Interviewer: What surface does this antibody Fv cover?

Designer: A helix, the loop and strand after it, and part of another helix on an archaeal protein containing an AsnC/Lrp transcription regulator ligand-binding domain. Every structure and outcome here is computed, and none is measured.

Interviewer: The target sequence is: MASLIAFVSIFVESPYMDDVVQALSRLDKVVDLYEVTGEFDIVTVVSASDIEEFRDVLKNKIMKVKGVKSTVSSIVLKTHKGSGSNGDILNPTSAVSASVSHQK

The starting binder is: VH: EVQLVQSGAEVKKPGASVKVSCKASGYTFTRYVIHWVRQAPGQGLEWIGGIRPKFDTIFYRRKFQGRVTMTADTSTSTVYMELSSLRSEDTAVYYCARDGYSDSFPLEYWGQGTLVTVSS VL: DVQVTQSPSSLSASVGDRVTITCRSSQSISKDNLWAYLSWYLHKPGKAPQLLIYETSKRASGVPDRFSGSGSGTDFTLTISSLQPEDFATYYCQQTNAYSDTFGQGTKVEIK

Folding the sequences together gives this model.
């Protein structure tokens, strides 16, 4: 199913950082949450079904959290390379390790 | 379908700890908070806290802070609640529950409950 | 923390009666409460609680029309318009917000 992915950068009023992180963690549409350096304090990855749902999450949830001063949203238009391969990642034993173990 | 299946009943002595498990299926495990709610004999429902798997944040009722630890294992889709320094008033049925999605946080799906008995 | 109180603590009623249970927040739920919601649950001995009403007045899937919820601010009401034999149970309101949940102490509805 097609979905809308957005990066929402959040400027947080000191001293509300921990409270803001906790509140945002409750939202199922927030799929990743990062505390960052630089101009903003938090970057979230938001997954919504469409623009109406995204706007609702932004206006009625994220922006209503006490301590959120401002947000900047960047909606993904196209993914050229993401983490989009699926989950095959990733328990391999390295082929080099296997070769070495047979040298006895 | 969403299912929450809990570990079996426990009998503990005062001062011990108990760890109750809740195995989730039928949904994307990391998208929703799993809550813990208990009911002591003759008492009402009491919310303990919740955890969203993979997130560092944990939700607690303040009276349990310092005594409750919640963890999640994404490889088995299982949440654990550990309650330490047990007292007789911790005797209760402990439920895990998943909140609803989208616009509010109703506890729509419930586990079967786990009886924890604390007795001397 | 928000405290939630129910009234009455128990009541006796007959099949067919109209039953009203109230739920009150210890603080006004202002327009600035973060994602504040009110839900109602039914709980019978030996079973997990069952969601009846969410977002004040929305019935959960499969809940009969005789159950209705209303209210705003600090005062909320669950109404059972015509009590049925299967409705004898304990009812709980729950207030949620971004950080925590609070249940009322419960209202036991008993057969008269």
């Amino acid at each position: 199913m097609a979905s809308l992915i957005a990066f929402v950068s959040i400027f947080v009023e000191s001293p509300y950082m921990d409270d803001v992180v906790q509140a945002l963690s409750r939202l199922d549409k927030v799929v990743d949450l990062y505390e960052v350096t630089g101009e903003f304090d938090i970057v979230t990855v938001v997954s919504a079904s469409d623009i109406e749902e995204f706007r609702d999450v932004l206006k009625n949830k994220i922006m209503k959290v006490k301590g959120v001063k401002s947000t900047v949203s960047s909606i993904v238009l196209k993914t050229h390379k993401g983490s989009g391969s699926n989950g095959d990642i990733l328990n391999p034993t390295s082929a080099v390790s296997a070769s070495v173990s047979h040298q006895k | 379908e969403v299912q929450l299946v809990q570990s079996g009943a426990e009998v503990k002595k005062p001062g011990a700890s108990v760890k109750v498990s809740c195995k989730a299926s039928g949904y994307t495990f990391t998208r929703y908070v799993i809550h813990w709610v208990r009911q002591a004999p003759g008492q009402g429902l009491e919310w303990i806290g919740g955890i969203r798997p993979k997130f560092d944040t944990i939700f607690y009722r303040r009276k349990f802070q310092g005594r409750v630890t919640m963890t999640a294992d994404t490889s088995t889709s299982t949440v654990y609640m550990e309650l330490s320094s047990l007292r007789s008033e911790d005797t209760a049925v402990y439920y895990c529950a998943r909140d609803g999605y989208s616009d509010s946080f109703p506890l729509e799906y419930w586990g079967q409950g786990t009886l924890v008995t604390v007795s001397s | 923390d928000v405290q939630v109180t129910q009234s009455p603590s128990s009541l006796s009623a007959s099949v067919g009666d109209r039953v009203t249970i109230t739920c009150r927040s210890s603080q006004s739920i202002s327009k600035d409460n973060l994602w504040a919601y009110l839900s109602w649950y039914l709980h019978k001995p030996g079973k997990a609680p069952q969601l009846l009403i969410y977002e004040t007045s929305k019935r959960a899937s499969g809940v009969p029309d005789r159950f209705s919820g209303s209210g705003s601010g600090t005062d909320f009401t669950l109404t059972i318009s015509s009590l049925q034999p299967e409705d004898f149970a304990t009812y709980y309101c729950q207030q949620t917000n971004a950080y925590s949940d609070t249940f009322g102490q419960g209202t036991k509805v008993e057969i008269k």

How are residues identified?

Designer: Numbering is sequential along each chain. Binder residues are marked heavy-chain or light-chain; all others are the target's.

Interviewer: Start with light-chain N97D/A98P. The asparagine's backbone hydrogen-bonds to Arg26, and the alanine rests on Ala23. What happens?

Designer: The variant is a better predicted binder and becomes the incumbent, the design that further changes build on. Both contacts persist. Proline may stiffen the loop, and aspartate may suit the positive Arg26.

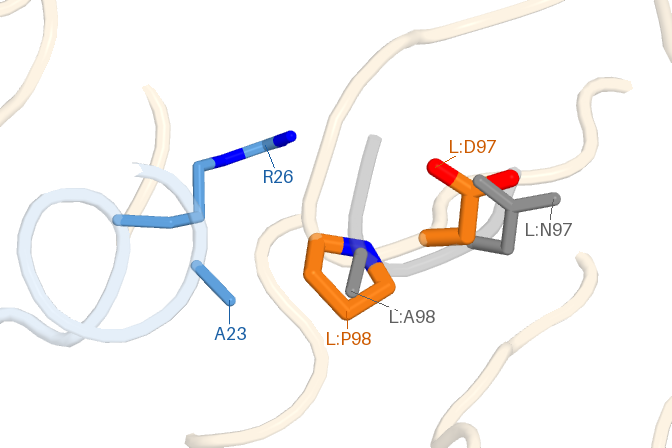
Light-chain N97D/A98P, old side chains gray and new ones orange, with target Ala23 and Arg26 in blue. Each close-up shows one of several predicted models, with close polar atoms joined by dashes; the description keeps to bonds found in a majority of the models.

Interviewer: And heavy-chain Y101E/D103G? The tyrosine has no steady contact; the aspartate pairs with Lys29 but lies near Asp28, Glu53 and Asp56.

Designer: This gives a better predicted binder, and both changes stay. The glutamate grazes Lys29, and the glycine backbone hydrogen-bonds to Lys61. Removing an acid from among other acids probably relieves repulsion.

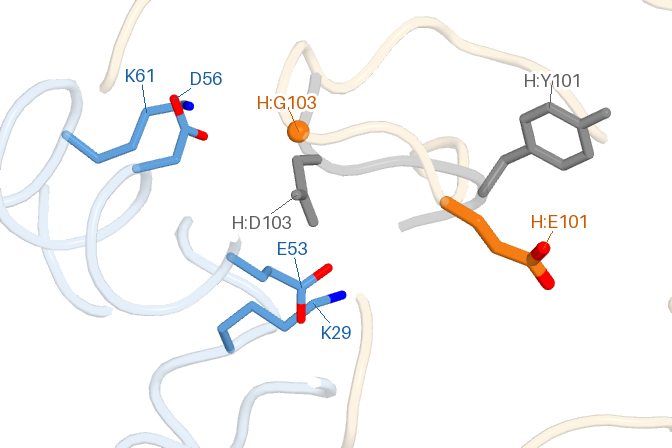
Heavy-chain Y101E/D103G with target Lys29, Glu53, Asp56 and Lys61.

Interviewer: What about heavy-chain F59I/D99T with light-chain S100V/D101E? The phenylalanine covers Gln22, Ser25 and Arg26. Both aspartates form salt bridges with Arg26, which the serine brushes.

Designer: It is a far poorer predicted binder, with no reliable placement on the target. Disturbing so many partners of Arg26 together is the likely cause.

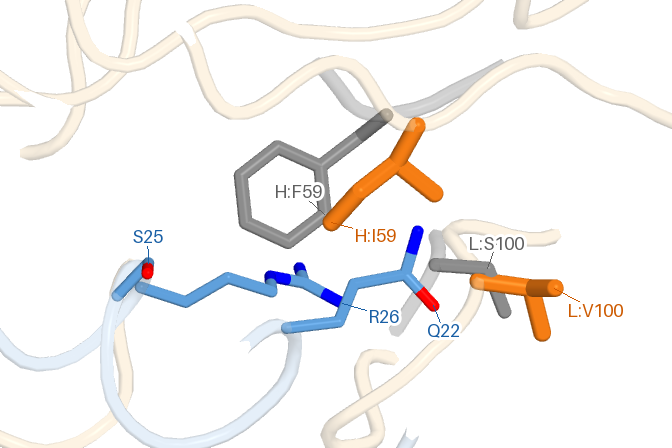
Heavy-chain F59I and light-chain S100V with target Gln22, Ser25 and Arg26.

Interviewer: Take heavy-chain G103D with light-chain P98A. The glycine bonds to Lys61, and the proline meets Ala23.

Designer: These reversions make a poorer predicted binder. Both contacts survive and the aspartate pairs with Lys29, but sitting near Asp28 and Asp56 may outweigh that attraction.

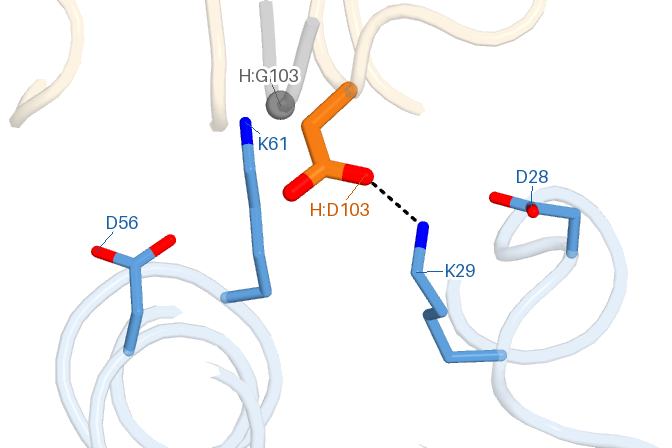
Heavy-chain G103D with target Asp28, Lys29, Asp56 and Lys61.

Interviewer: How about heavy-chain R52Y/T57Y with light-chain W35E/Y99N? The arginine hydrogen-bonds to the backbones of Ser25, Leu27 and Val30, and the threonine to Ser25. The tryptophan covers Arg26, Leu27 and Lys61; the tyrosine covers Asp19, Gln22 and Ala23.

Designer: The result is a much poorer predicted binder whose position is uncertain. It probably gives up both hydrogen bonds and aromatic packing.

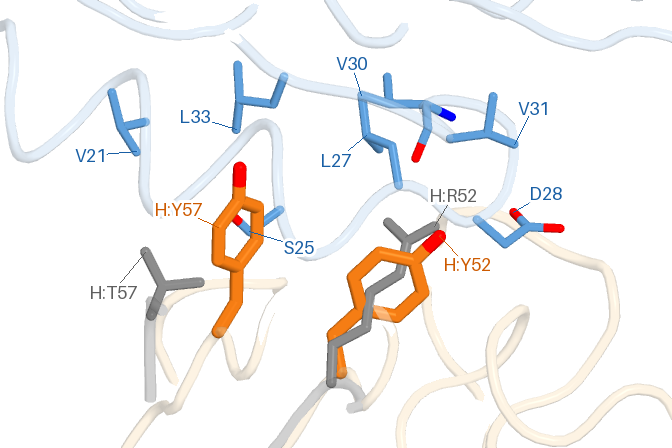
Heavy-chain R52Y/T57Y overlaid on the incumbent's pose, with target Ser25, Leu27 and Val30.

Interviewer: And heavy-chain R31D with light-chain L34D? The arginine bonds to the backbones of Asp28 and Ser47, while the leucine skims Lys64.

Designer: That is a far poorer predicted binder, lacking a dependable pose. Aspartate cannot donate the arginine's hydrogen bonds and may repel Asp28.

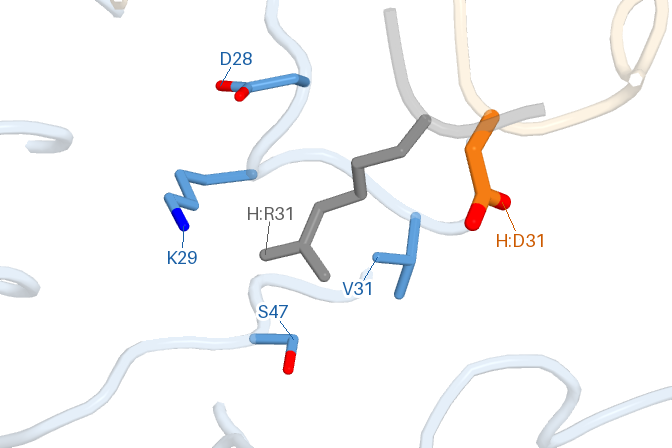
Heavy-chain R31D with target Asp28, Lys29, Val31 and Ser47.

Interviewer: What does heavy-chain R52W/T57N do? The arginine holds the target backbone where the helix ends, and the threonine touches Gln22 and Ser25.

Designer: It yields a far poorer predicted binder with no convincing fit. Rigid tryptophan presumably cannot reach several backbone carbonyls as arginine does, though the asparagine may also contribute.

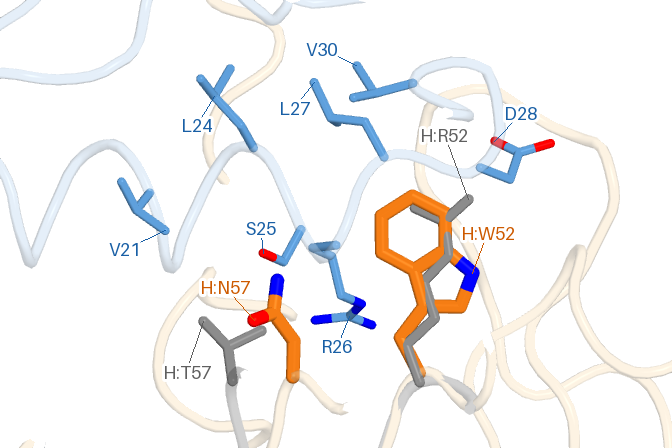
Heavy-chain R52W/T57N overlaid on the incumbent's pose, with target Ser25, Leu27 and Val30.

Interviewer: Consider heavy-chain F55Y with light-chain L34V. The phenylalanine lies against Ser25 and Leu33, and the leucine just reaches Lys64.

Designer: Conservative as they look, these produce a much poorer predicted binder. No trustworthy pose shows why, but the added hydroxyl may fit badly beside Leu33.

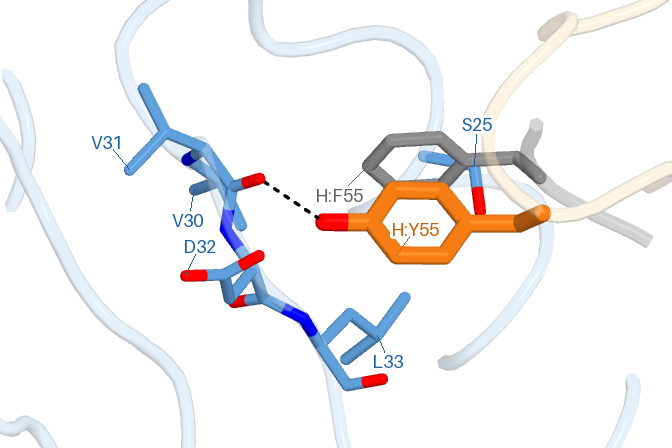
Heavy-chain F55Y with target Ser25, Val31 and Leu33.

Interviewer: And heavy-chain F55S with light-chain D32N? That replaces the same ring and an aspartate that grazes Lys64.

Designer: Again a far poorer predicted binder, without a settled placement. Small, polar serine would probably leave hydrophobic Leu33 uncovered.

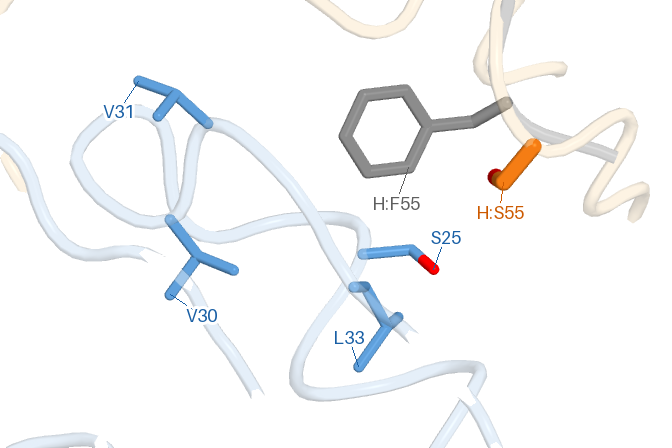
Heavy-chain F55S with target Ser25, Val31 and Leu33.

Interviewer: What of heavy-chain I58T with light-chain P98A? The isoleucine's backbone bonds to Gln22, and the proline sits on Ala23.

Designer: Predicted binding is about the same, so the incumbent stays. Both contacts remain, and a backbone bond need not depend on its side chain. Since alanine seems tolerated here, heavy-chain G103D probably explains the earlier double reversion's loss.

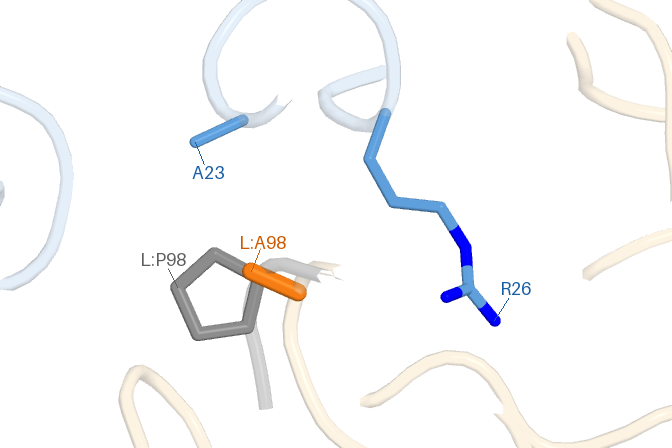
Light-chain P98A with target Ala23 and Arg26.

Interviewer: Take heavy-chain Y32F with light-chain Y37N/D97L/S100D. The heavy-chain tyrosine touches Asp28; the light-chain one hydrogen-bonds to Lys61. The aspartate's backbone bonds to Arg26, which the serine brushes.

Designer: This variant is a poorer predicted binder. Phenylalanine and leucine preserve the old contacts, but asparagine and the new aspartate make no steady ones. Losing the hold on Lys61 may matter.

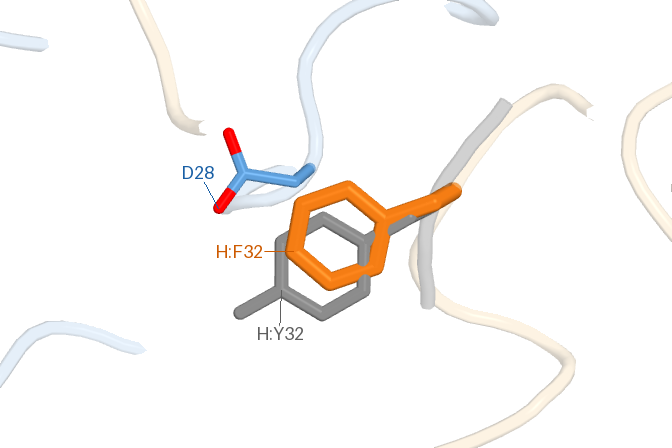
Heavy-chain Y32F with target Asp28.

Interviewer: How does heavy-chain F59L with light-chain L34A fare? The ring spans Gln22, Ser25 and Arg26, and the light-chain leucine skims Lys64.

Designer: It comes out a far poorer predicted binder. The new leucine reaches only Gln22, while the alanine grazes Asn60 and Lys64. Covering this helix seems to take a broad ring.

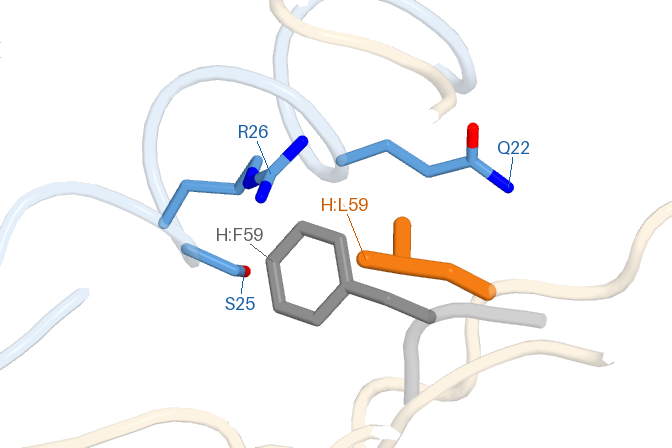
Heavy-chain F59L with target Gln22, Ser25 and Arg26.

Interviewer: And heavy-chain D56G/T57Q? The aspartate has no steady contact; the threonine nestles against Gln22 and hydrogen-bonds to Ser25.

Designer: A much poorer predicted binder results. Glutamine touches Ser25 but loses the hydrogen bond, and heavy-chain Ile58 loses its bond to Gln22. Glutamine may be too long, and glycine may loosen the loop.

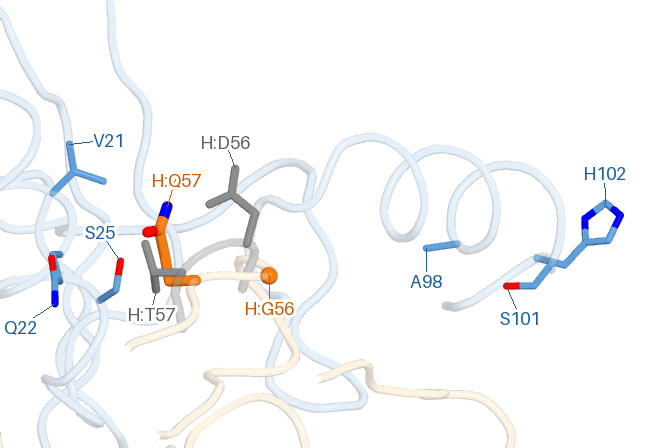
Heavy-chain D56G/T57Q with target Val21, Gln22 and Ser25.

Interviewer: What about heavy-chain T57Y with light-chain P98Y, replacing that threonine and the proline on Ala23?

Designer: The pair makes a far poorer predicted binder. Light-chain Tyr98 adds contacts with Val65 and Lys61, but heavy-chain Tyr57 trades Gln22 and Ser25 for Val21. The additions apparently cannot replace the threonine's close fit.

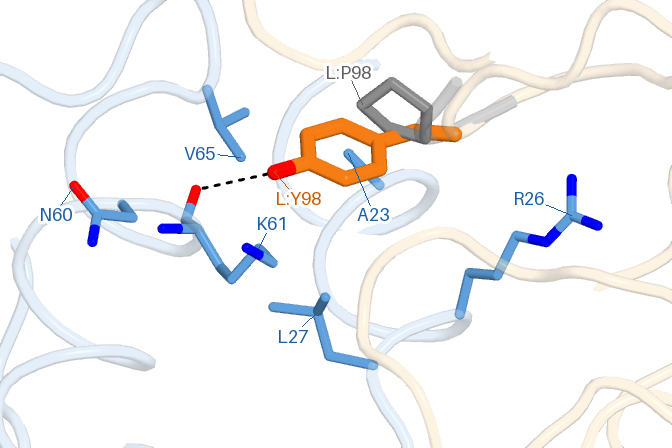
Light-chain P98Y with target Ala23, Lys61 and Val65.

Interviewer: Consider heavy-chain I34M/F105L/P106A with light-chain T96S. The phenylalanine lies on Leu27 and Asp28, the threonine brushes Arg26, and the others have no steady contact.

Designer: This is a better predicted binder and the new incumbent. Among the new residues, only leucine steadily contacts the target, settling against Arg26, as heavy-chain His35 and Asp99 now do. A snugger pocket around Arg26 may outweigh some lost hydrogen bonds, though no single change can take the credit.

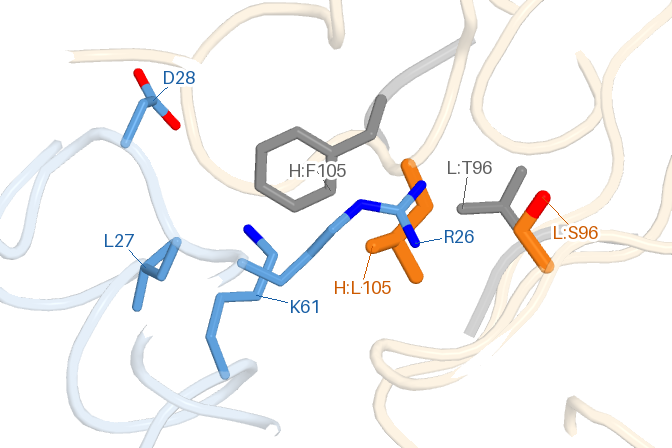
Heavy-chain F105L and light-chain T96S with target Arg26, Leu27 and Asp28.

Interviewer: And heavy-chain S102T with light-chain Y37I? The serine hydrogen-bonds to Glu53 and, through its backbone, to Asp28 and Lys61. The tyrosine leans on Lys61.

Designer: That makes a poorer predicted binder. Threonine keeps the Asp28 and Glu53 bonds, but both positions let go of Lys61, which plausibly explains the decline.

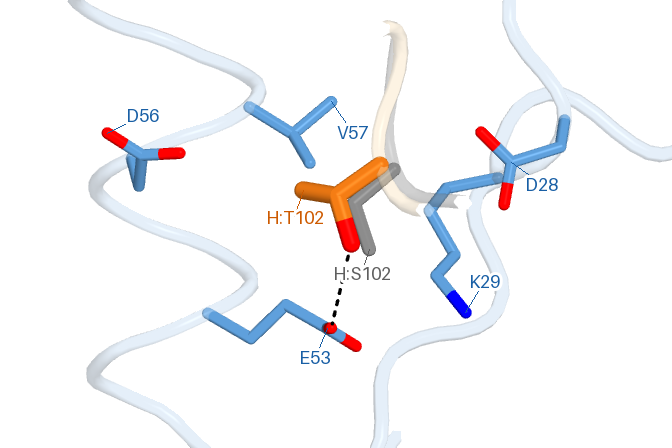
Heavy-chain S102T with target Asp28, Lys29 and Glu53.

Interviewer: What of heavy-chain Y32F/D99I/S102G with light-chain Y37Q? In order, the old residues touch Asp28, pair with Arg26, bond to Asp28, Glu53 and Lys61, and rest on Lys61.

Designer: It is a far poorer predicted binder. Phenylalanine and isoleucine touch Asp28, while glycine and glutamine scarcely reach the target. The missing salt bridge and hydrogen bonds are the likely costs.

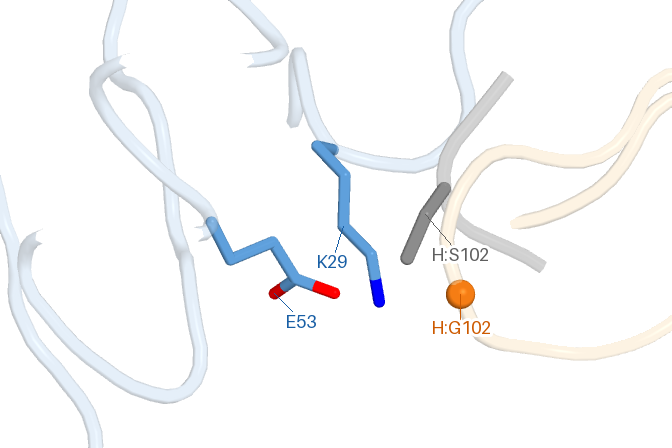
Heavy-chain S102G with target Lys29 and Glu53, the incumbent overlaid on the variant's pose.

Interviewer: How about heavy-chain T57K/E101Y with light-chain L34P/D97N? The threonine bonds to Ser25, the glutamate now pairs with Lys29, the leucine skims Lys64, and the aspartate's backbone bonds to Arg26.

Designer: The outcome is a poorer predicted binder. Tyrosine hydrogen-bonds to Lys29 and Glu53, proline grazes Lys64 and Val65, and asparagine keeps the backbone bond. Lysine touches only Gln22, so losing the Ser25 bond or the Lys29 salt bridge may be responsible.

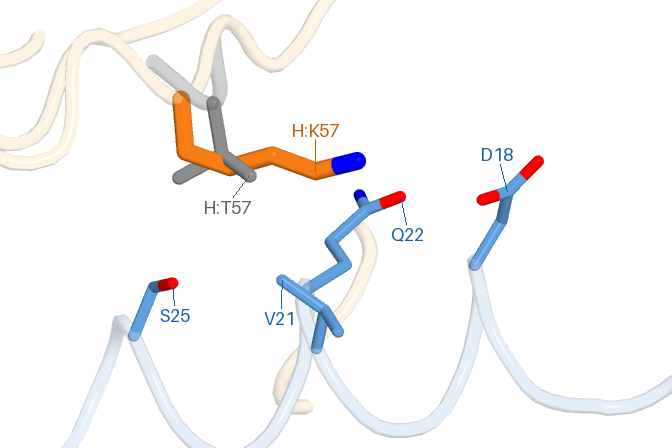
Heavy-chain T57K with target Val21, Gln22 and Ser25.

Interviewer: Which design is best overall?

Designer: The one carrying heavy-chain I34M/Y101E/D103G/F105L/P106A and light-chain T96S/N97D/A98P, a far better predicted binder than the start, with a confidently modelled interface. Its sequence is: VH: EVQLVQSGAEVKKPGASVKVSCKASGYTFTRYVMHWVRQAPGQGLEWIGGIRPKFDTIFYRRKFQGRVTMTADTSTSTVYMELSSLRSEDTAVYYCARDGESGSLALEYWGQGTLVTVSS VL: DVQVTQSPSSLSASVGDRVTITCRSSQSISKDNLWAYLSWYLHKPGKAPQLLIYETSKRASGVPDRFSGSGSGTDFTLTISSLQPEDFATYYCQQSDPYSDTFGQGTKVEIK

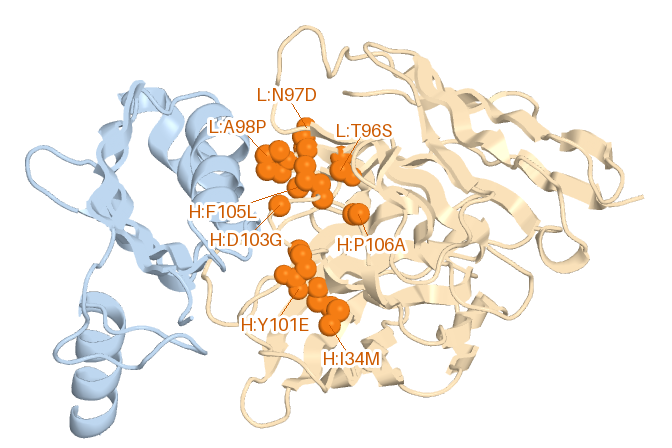
The final complex, target pale blue and binder pale orange, with side chains that differ from the start as orange spheres.

Interviewer: What does this target want from a binder?

Designer: The predictions favor enclosing Arg26 with acids, heavy-chain Asp99 and light-chain Asp101, and with close packing from heavy-chain His35, Phe59 and Leu105. Around that pocket, they favor heavy-chain Arg31 and Arg52 as donors to the target backbone, small, polar heavy-chain Thr57 at Ser25, and hydrophobic heavy-chain Phe55 on Leu33. Aromatic light-chain Trp35, Tyr37 and Tyr99 cover the helices, while heavy-chain Ser102 supplies hydrogen bonds.

Because the changes come in groups, each preference is an inference. Still, the predictions argue against an acid at heavy-chain position 103, a larger residue at heavy-chain 57, losing the rings at heavy-chain 59 or light-chain 37, and giving up a salt bridge to Arg26.